The binder covers a largely nonpolar surface of a peptidase M14 domain-containing protein from the FCB group, comprising an exposed β-strand, its neighboring strands and an adjacent helix. The direction of every change in binding, like every structure, comes from computation and has not been checked by experiment.

Target sequence: MRDFSQLVDRYEALLRTVYTGAVVGNVEGYPFYHLSLSGDSAAPQRWLLSAGMHGDEPAGHLALLEFLETDAQSLQGRVDLNILPCINPWGYIHDRRENAQAIDINRAFEDKDLAEVRLCKTGLETQHFDLFLEFHEDWEFD

Starting binder, 87 residues: MKEIKVKVEEVEDEDGKRVEVTIKVKIGDYVLVVNMSRKRGVKSFSESDLEAALSKLLEETDDDDDDEDDLELFVEAAKEILAELFD

The predicted pose of the binder on its target:
Amino acid sequence: MRDFSQLVDRYEALLRTVYTGAVVGNVEGYPFYHLSLSGDSAAPQRWLLSAGMHGDEPAGHLALLEFLETDAQSLQGRVDLNILPCINPWGYIHDRRENAQAIDINRAFEDKDLAEVRLCKTGLETQHFDLFLEFHEDWEFD
Amino acid sequence: MKEIKVKVEEVEDEDGKRVEVTIKVKIGDYVLVVNMSRKRGVKSFSESDLEAALSKLLEETDDDDDDEDDLELFVEAAKEILAELFD
């Protein structure tokens, strides 16, 4: 089992830099984070970055975190950056594709009864994004 | 073995045309996938420039490794993709 507190420490460290954000709820007792950077222009582009929908796919999640800790900070003021850094905390902890209810969140992303889905959408339901980017892994290269 | 594929296609949704990009980077038995969806007219990267940057990264990280280095290579590849998109 992975240690989620190490991720929480890194998210909290980010919130002490240029990022704003909040815990918007809990999944299986674990905090669910939203992070953001605000654009300064009159009409900045709006970008959504996400990772960690499948808990057995850590590379995308860790890459997003490392990017946020380094290169992404130069984006402050240039875009409205919205970040879902770990969509499936339980899956990450248990190294499982699915959530604690054995549901593949990707296939159920329109299900408002799933906590992970509801929390992803919290505060973002009326937003239109110019760019959406999702990190994951695959077993096929075709 | 390390391979890169970039796929770009235009799709239409209720808000107009969007460009869908899938970037796959294969390192050994693992495939990193980055899915991106953007509105037409949002500044985009050159596919050939991205492929060149990723190829250079993968070339510089040679094949003599421990298996645990595969995750590190995925992280570096993803950072390079993000840097090209946000640069």

The binder's third strand pairs with the target through backbone hydrogen bonds, from binder V31, V33, N35, S37 and K39 to target D138, H136, E134, F132 and D130, respectively. Its second helix lies against target A59, A63, F67 and F135 and reaches W47 and L75. Each variant is compared with the baseline, the best design up to that point, beginning with this one.

V31N+V33R+R38H+L85W is flagged as probably binding more loosely than the baseline. Binder V31 and V33 originally pair with target D138 and H136, R38 rests on target L131, and L85 grazes target W47 and L133. The variant cannot be placed reliably, so its contacts are unknown. Replacing two strand-favoring valines may weaken the pairing, but no change is isolated.

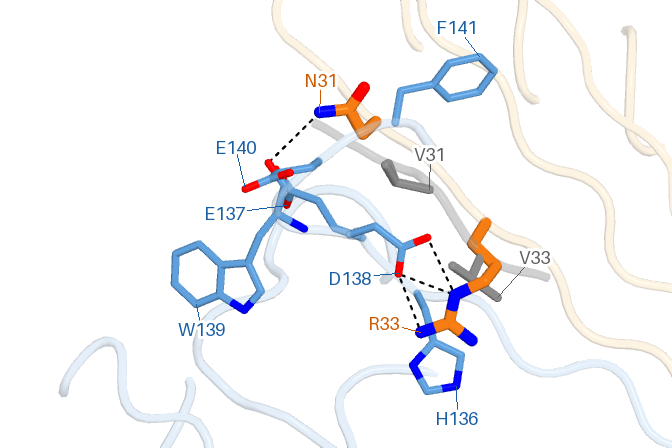
Close-up of V31N+V33R near target H136 through F141, with old side chains gray, new ones orange and target residues blue. Each close-up shows one of several predicted models, with close polar atoms joined by dashes; the text follows the consensus of the predictions, so the two can differ.

One would expect the M36I variant to bind the target much more tightly than the baseline. In the binder's third strand, isoleucine meets the same target residues as methionine, L131 and L133. Binder K24 loses its salt bridge to target D138, while the second helix gains contacts with target P58, A59 and A63. A β-branched, less flexible side chain plausibly steadies the strand against the two leucines. M36I is carried forward.

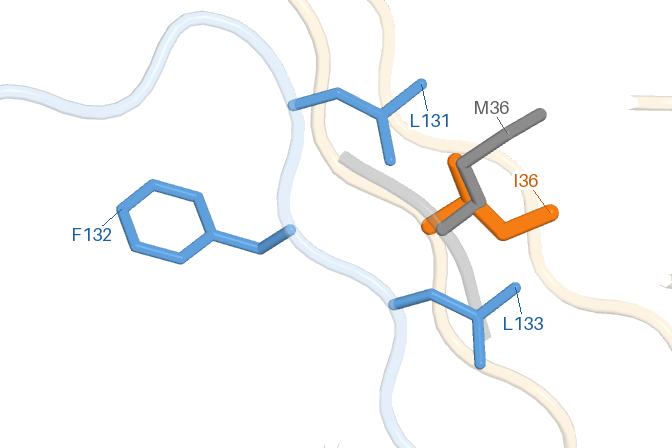
Close-up of M36I with target L131, F132 and L133.

Computationally, the binder carrying I4V+K24I+V25I+L32S binds very unfavorably compared with the baseline, which stays in place. Of these strand residues in the binder, K24 lies against target F141, I4 brushes it, L32 lightly meets the region around target F135, and V25 has no lasting contact. No dependable pose emerges. Serine in place of leucine could undermine the binder's own core, although the cause remains unresolved.

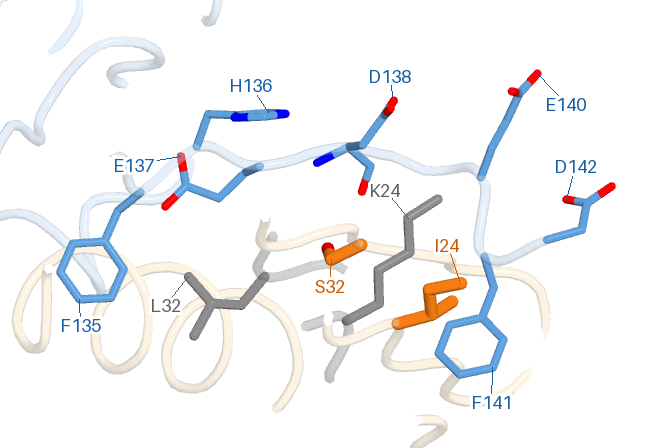
Close-up of K24I+L32S, laid onto the earlier pose, with target F135 through D138 and E140 through D142.

What V34I+A78I produces in the model is much weaker binding. Binder position 34, in the third strand, keeps target F135 but loses L133, while helical position 78 adds target F67 to its contact with F135. Binder K39 loses its backbone bond and salt bridge to target D130. Enlarging both side chains around one phenylalanine may crowd the interface and lift the end of the strand.

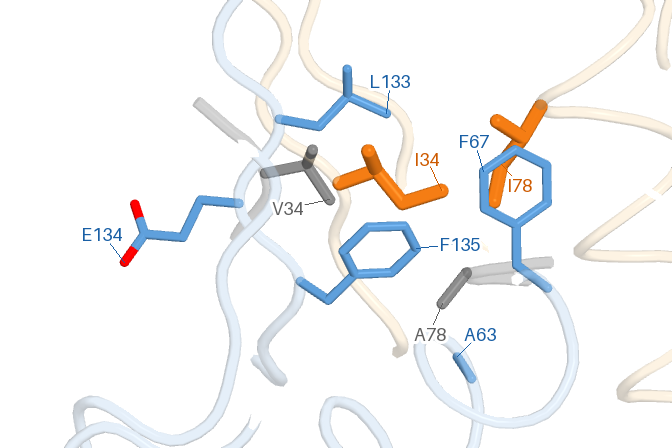
Close-up of V34I+A78I with target A63, F67, L133, E134 and F135.

E3R+K5R+K26R+L32Y is flagged as probably indistinguishable from the baseline in binding. Binder R5 and R26 retain contact with target F141, R3 largely gives it up, and R5 forms a salt bridge with target D142. Binder Y32 reaches target A59. The pose shifts and binder K39 loses its salt bridge to target D130, so gains at one end may offset losses at the other. The changes are not kept.

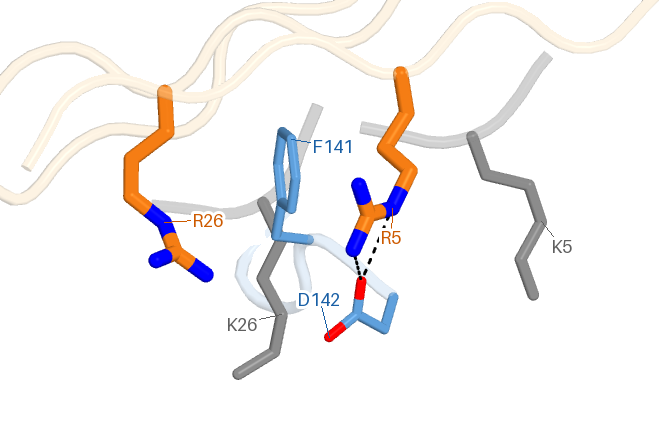
Close-up of K5R+K26R with target F141 and D142.

The K24N+V31A+V33E+K43E variant would be expected to bind far more weakly than the baseline. Binder K24 and V31 previously lean on target F141, V31 and V33 pair with the target strand, and loop residue K43 has no persistent partner. The variant finds no well-defined position. Lost nonpolar surface and added negative charge facing an acidic strand are both plausible causes.

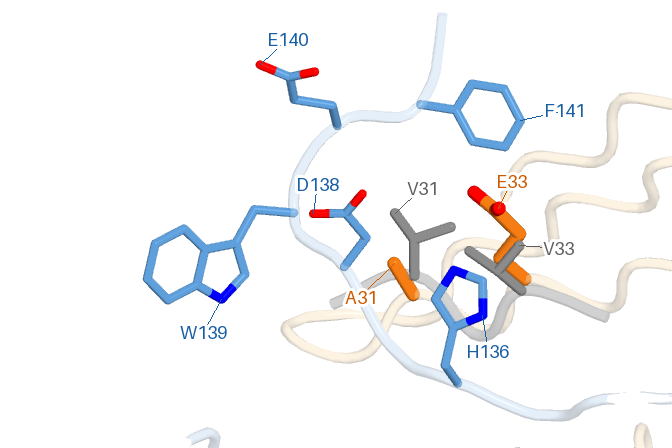
Close-up of V31A+V33E, laid onto the earlier pose, with target H136 and D138 through F141.

With K5R alone, the binder's computed binding is comparable to the baseline's, and the change is dropped. Arginine in the first strand lies against target F141 just as lysine does, and the two long, positive side chains appear interchangeable here.

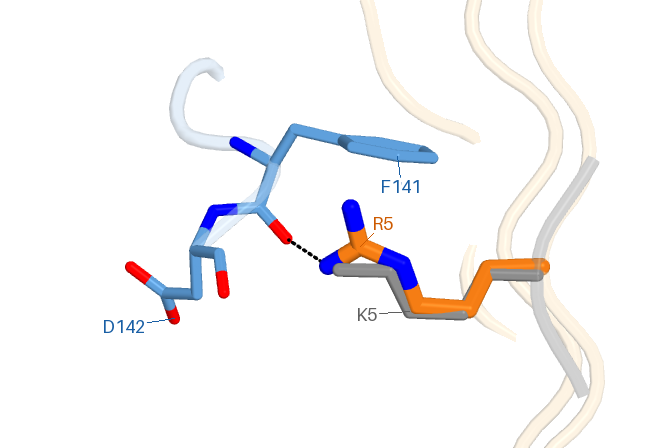
Close-up of K5R with target F141 and D142.

What D29N produces is essentially unaltered predicted binding, so the baseline stands. This binder loop residue skims target W139 as aspartate, and D138 and W139 as asparagine. Removing a negative charge near acidic residues seems to matter little at such slight contact.

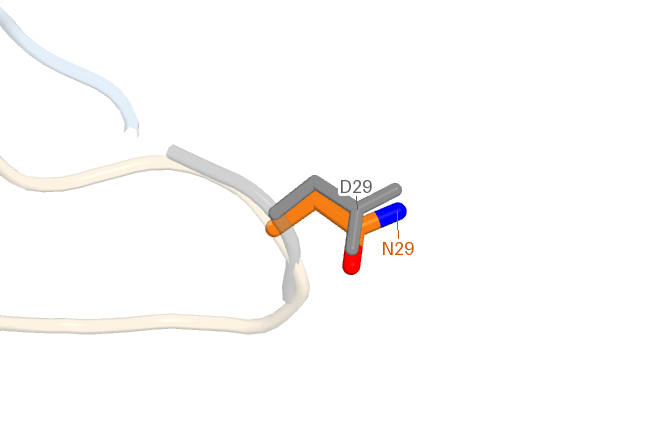
Close-up of D29N, with no target residue near enough to be drawn.

R18K+L85F is flagged as probably much looser in binding than the baseline. In the binder's second strand, R18 lightly touches target F129, D130 and F132, while helical L85 sits against target L133. Neither replacement holds a contact, the pose shifts, and binder K39 loses its salt bridge to target D130. The phenyl ring may fit poorly where leucine sat, but the two effects cannot be separated.

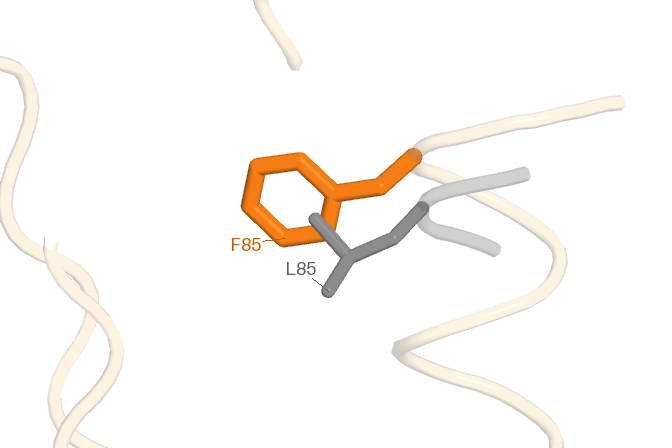
Close-up of L85F, with the old binder laid onto the new pose and no target residue near enough to be drawn.

One would expect R18W+V33I+V75I+A83R to bind more tightly than the baseline. Binder W18 settles against target F132, which arginine only brushed, and I33 preserves the pairing with target H136. In the binder helix, I75 adds target L62 to A59 and A63, and R83 forms a salt bridge with target D71 where alanine had no partner. Broader nonpolar coverage and the charge pair could each contribute. All four changes enter the baseline.

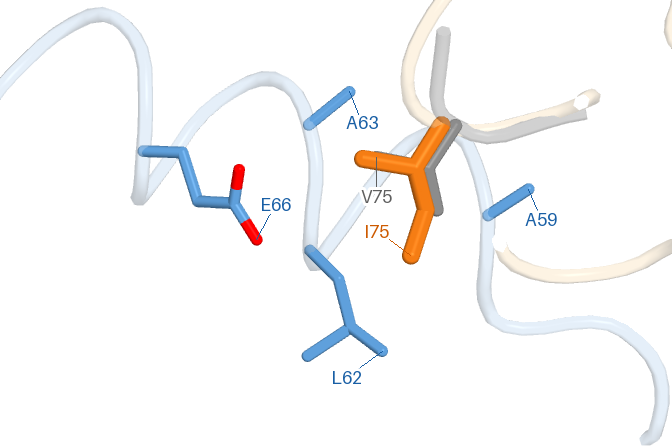
Close-up of V75I with target A59, L62, A63 and E66.

Computationally, the binder carrying R38P+F74Y binds unfavorably compared with the baseline. Binder position 38 still meets target L131 and position 74 still meets target A59, but binder W18 loses target F132. Proline may distort the pairing strand, or the tyrosine hydroxyl may suit its nonpolar setting poorly. Neither is tested alone.

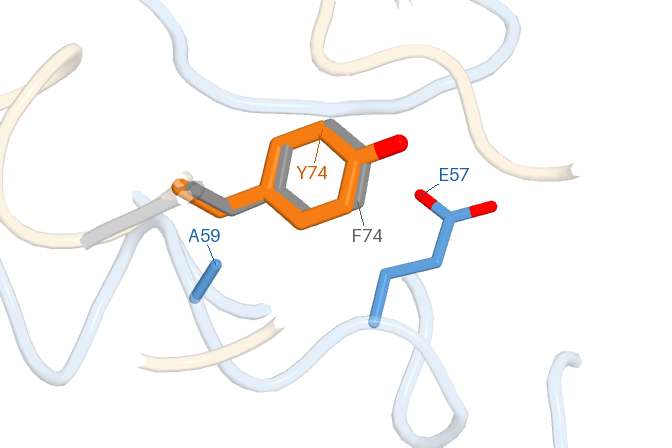
Close-up of F74Y with target E57 and A59.

What S44I produces, according to the prediction, is tighter binding. Serine in this binder loop has no stable partner, whereas isoleucine reaches target W47. Covering part of the indole ring with a nonpolar side chain likely outweighs the contact lost between binder L85 and target L131. S44I is retained.

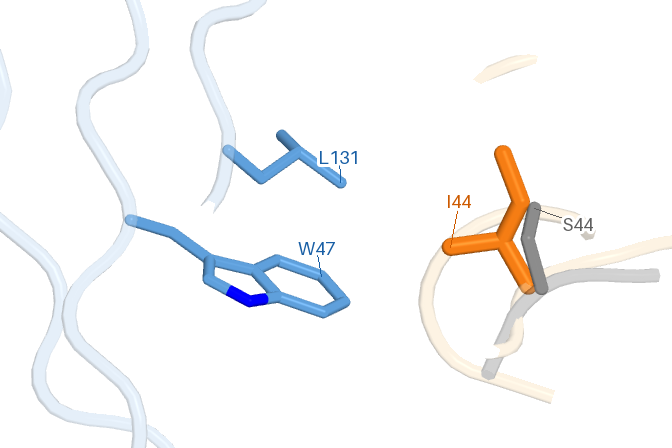
Close-up of S44I with target W47 and L131.

L85P is flagged as probably binding far more loosely than the baseline. Leucine near the end of the binder's second helix rests on target W47, and proline makes no lasting contact. Neighboring binder F86 also loses target L49. Proline lacks the amide hydrogen that a helix needs, so it probably disturbs this turn as well as removing leucine's surface.

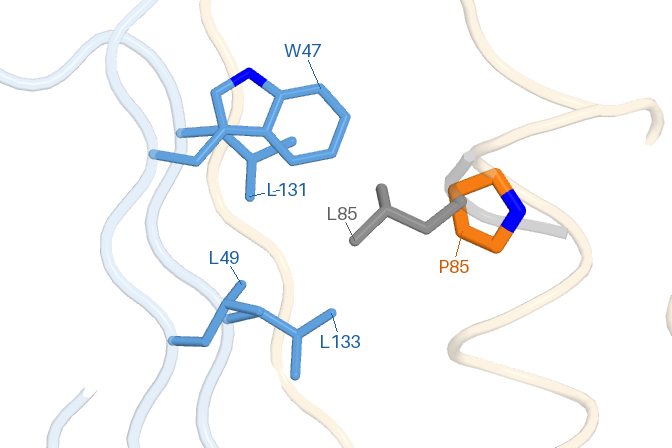
Close-up of L85P with target W47, L49, L131 and L133.

The A78E variant would be expected to bind much more weakly than the baseline. Alanine in the binder helix sits against target F135. Glutamate additionally meets target A59 and A63 and hydrogen-bonds to the G60 backbone, but brings its charge close to target E137. Burial and repulsion likely cost more than these contacts return. Together with V34I+A78I, this suggests a site with little spare room.

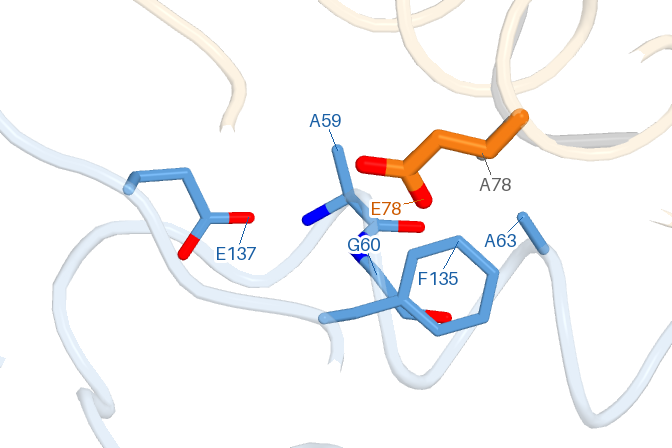
Close-up of A78E with target A59, G60, A63, F135 and E137.

In the calculation, the binder carrying N35W binds comparably to the baseline and does not replace it. Tryptophan keeps the backbone bond to target E134 and adds no new contact, and asparagine's hydrogen bond to target H136 disappears. This strand position appears to contribute mainly through its backbone.

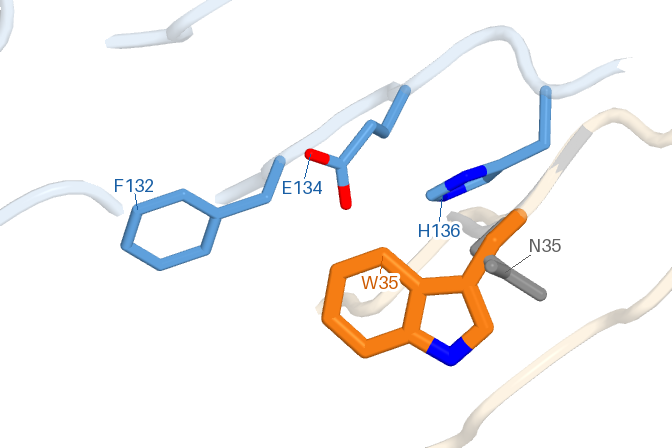
Close-up of N35W with target F132, E134 and H136.

What F86W produces is weaker modelled binding. Phenylalanine at the end of the binder helix nestles among target W47, L49, F67, L75 and L81, whereas tryptophan retains only L75. The larger ring apparently cannot seat in this hydrophobic pocket.

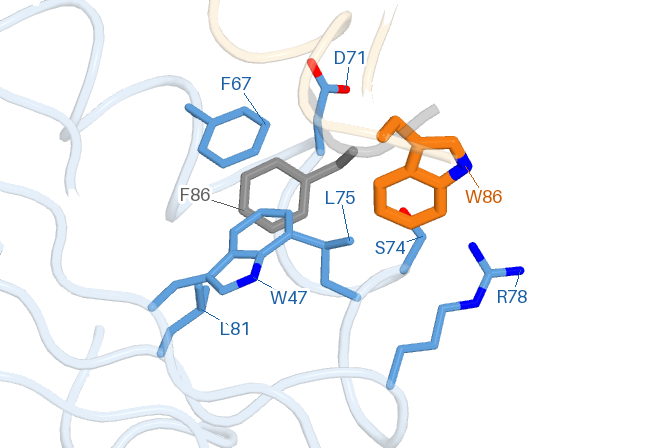
Close-up of F86W with target W47, F67, D71, S74, L75, R78 and L81.

V31F is flagged as probably much looser in binding than the baseline. Both residues pair with the backbone of target D138, but valine lies against target F141, while phenylalanine instead meets D138, W139 and E140. The bulky ring may displace this target segment, although the contacts do not fully explain so large a predicted loss.

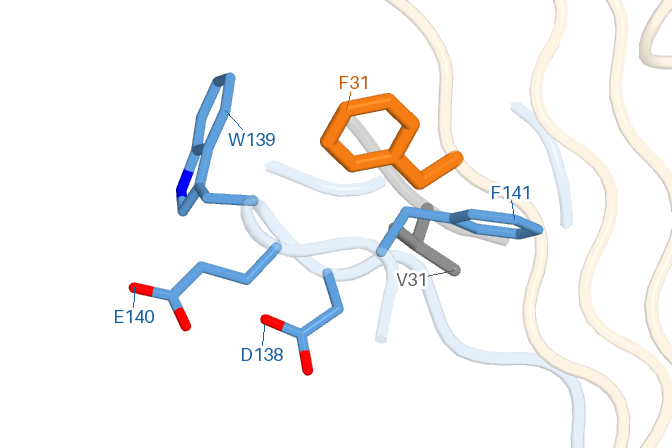
Close-up of V31F with target D138, W139, E140 and F141.

One would expect D29N+R38K to bind more tightly than the baseline. Binder N29 goes beyond aspartate's faint contact with target W139, lying against W139 and F141 and forming a backbone hydrogen bond with E140. Binder K38 meets target L131 as arginine did. Binder K24 and K26 now engage target E140, while E3 and K5 release the target's tail. This rearrangement may explain the gain, but D29N alone made no difference on an earlier baseline, so neither change can take sole credit. Both are kept.

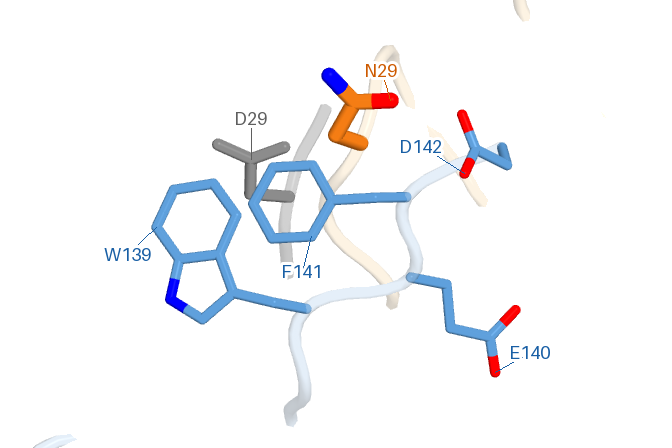
Close-up of D29N with target W139, E140, F141 and D142.

The best design overall carries R18W+D29N+V33I+M36I+R38K+S44I+V75I+A83R. Its modelled interface is well defined, and it is predicted to bind far more tightly than the starting binder.

Final sequence: MKEIKVKVEEVEDEDGKWVEVTIKVKIGNYVLIVNISKKRGVKIFSESDLEAALSKLLEETDDDDDDEDDLELFIEAAKEILRELFD

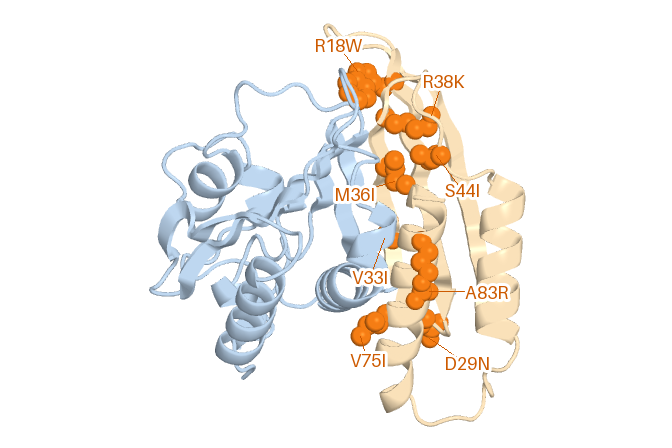
The final complex, with the target pale blue, the binder pale orange and side chains that differ from the start shown as orange spheres.

For this target, the predictions favor an unbroken binder strand paired with target D130 through D138, with compact, β-branched nonpolar residues at binder positions 31, 33, 34 and 36. Isoleucine at 36, facing target L131 and L133, has the strongest individual support, and isoleucine at 44 also helps. In the binder helix they favor alanine at 78 against target F135, leucines at 82 and 85, and phenylalanine at 86 in the pocket lined by target W47, F67 and L75. Binder K39, K79 and R83 complement target D130, E66 and D71. Binder W18, N29, I33, K38, I75 and R83 are supported only in combinations, while positions 5 and 35 tolerate the replacements tried. The predictions argue against larger rings at binder positions 31 and 86, a buried acid at 78 and proline at 85, and, less conclusively, against proline or polar replacements for the nonpolar residues in the pairing strand.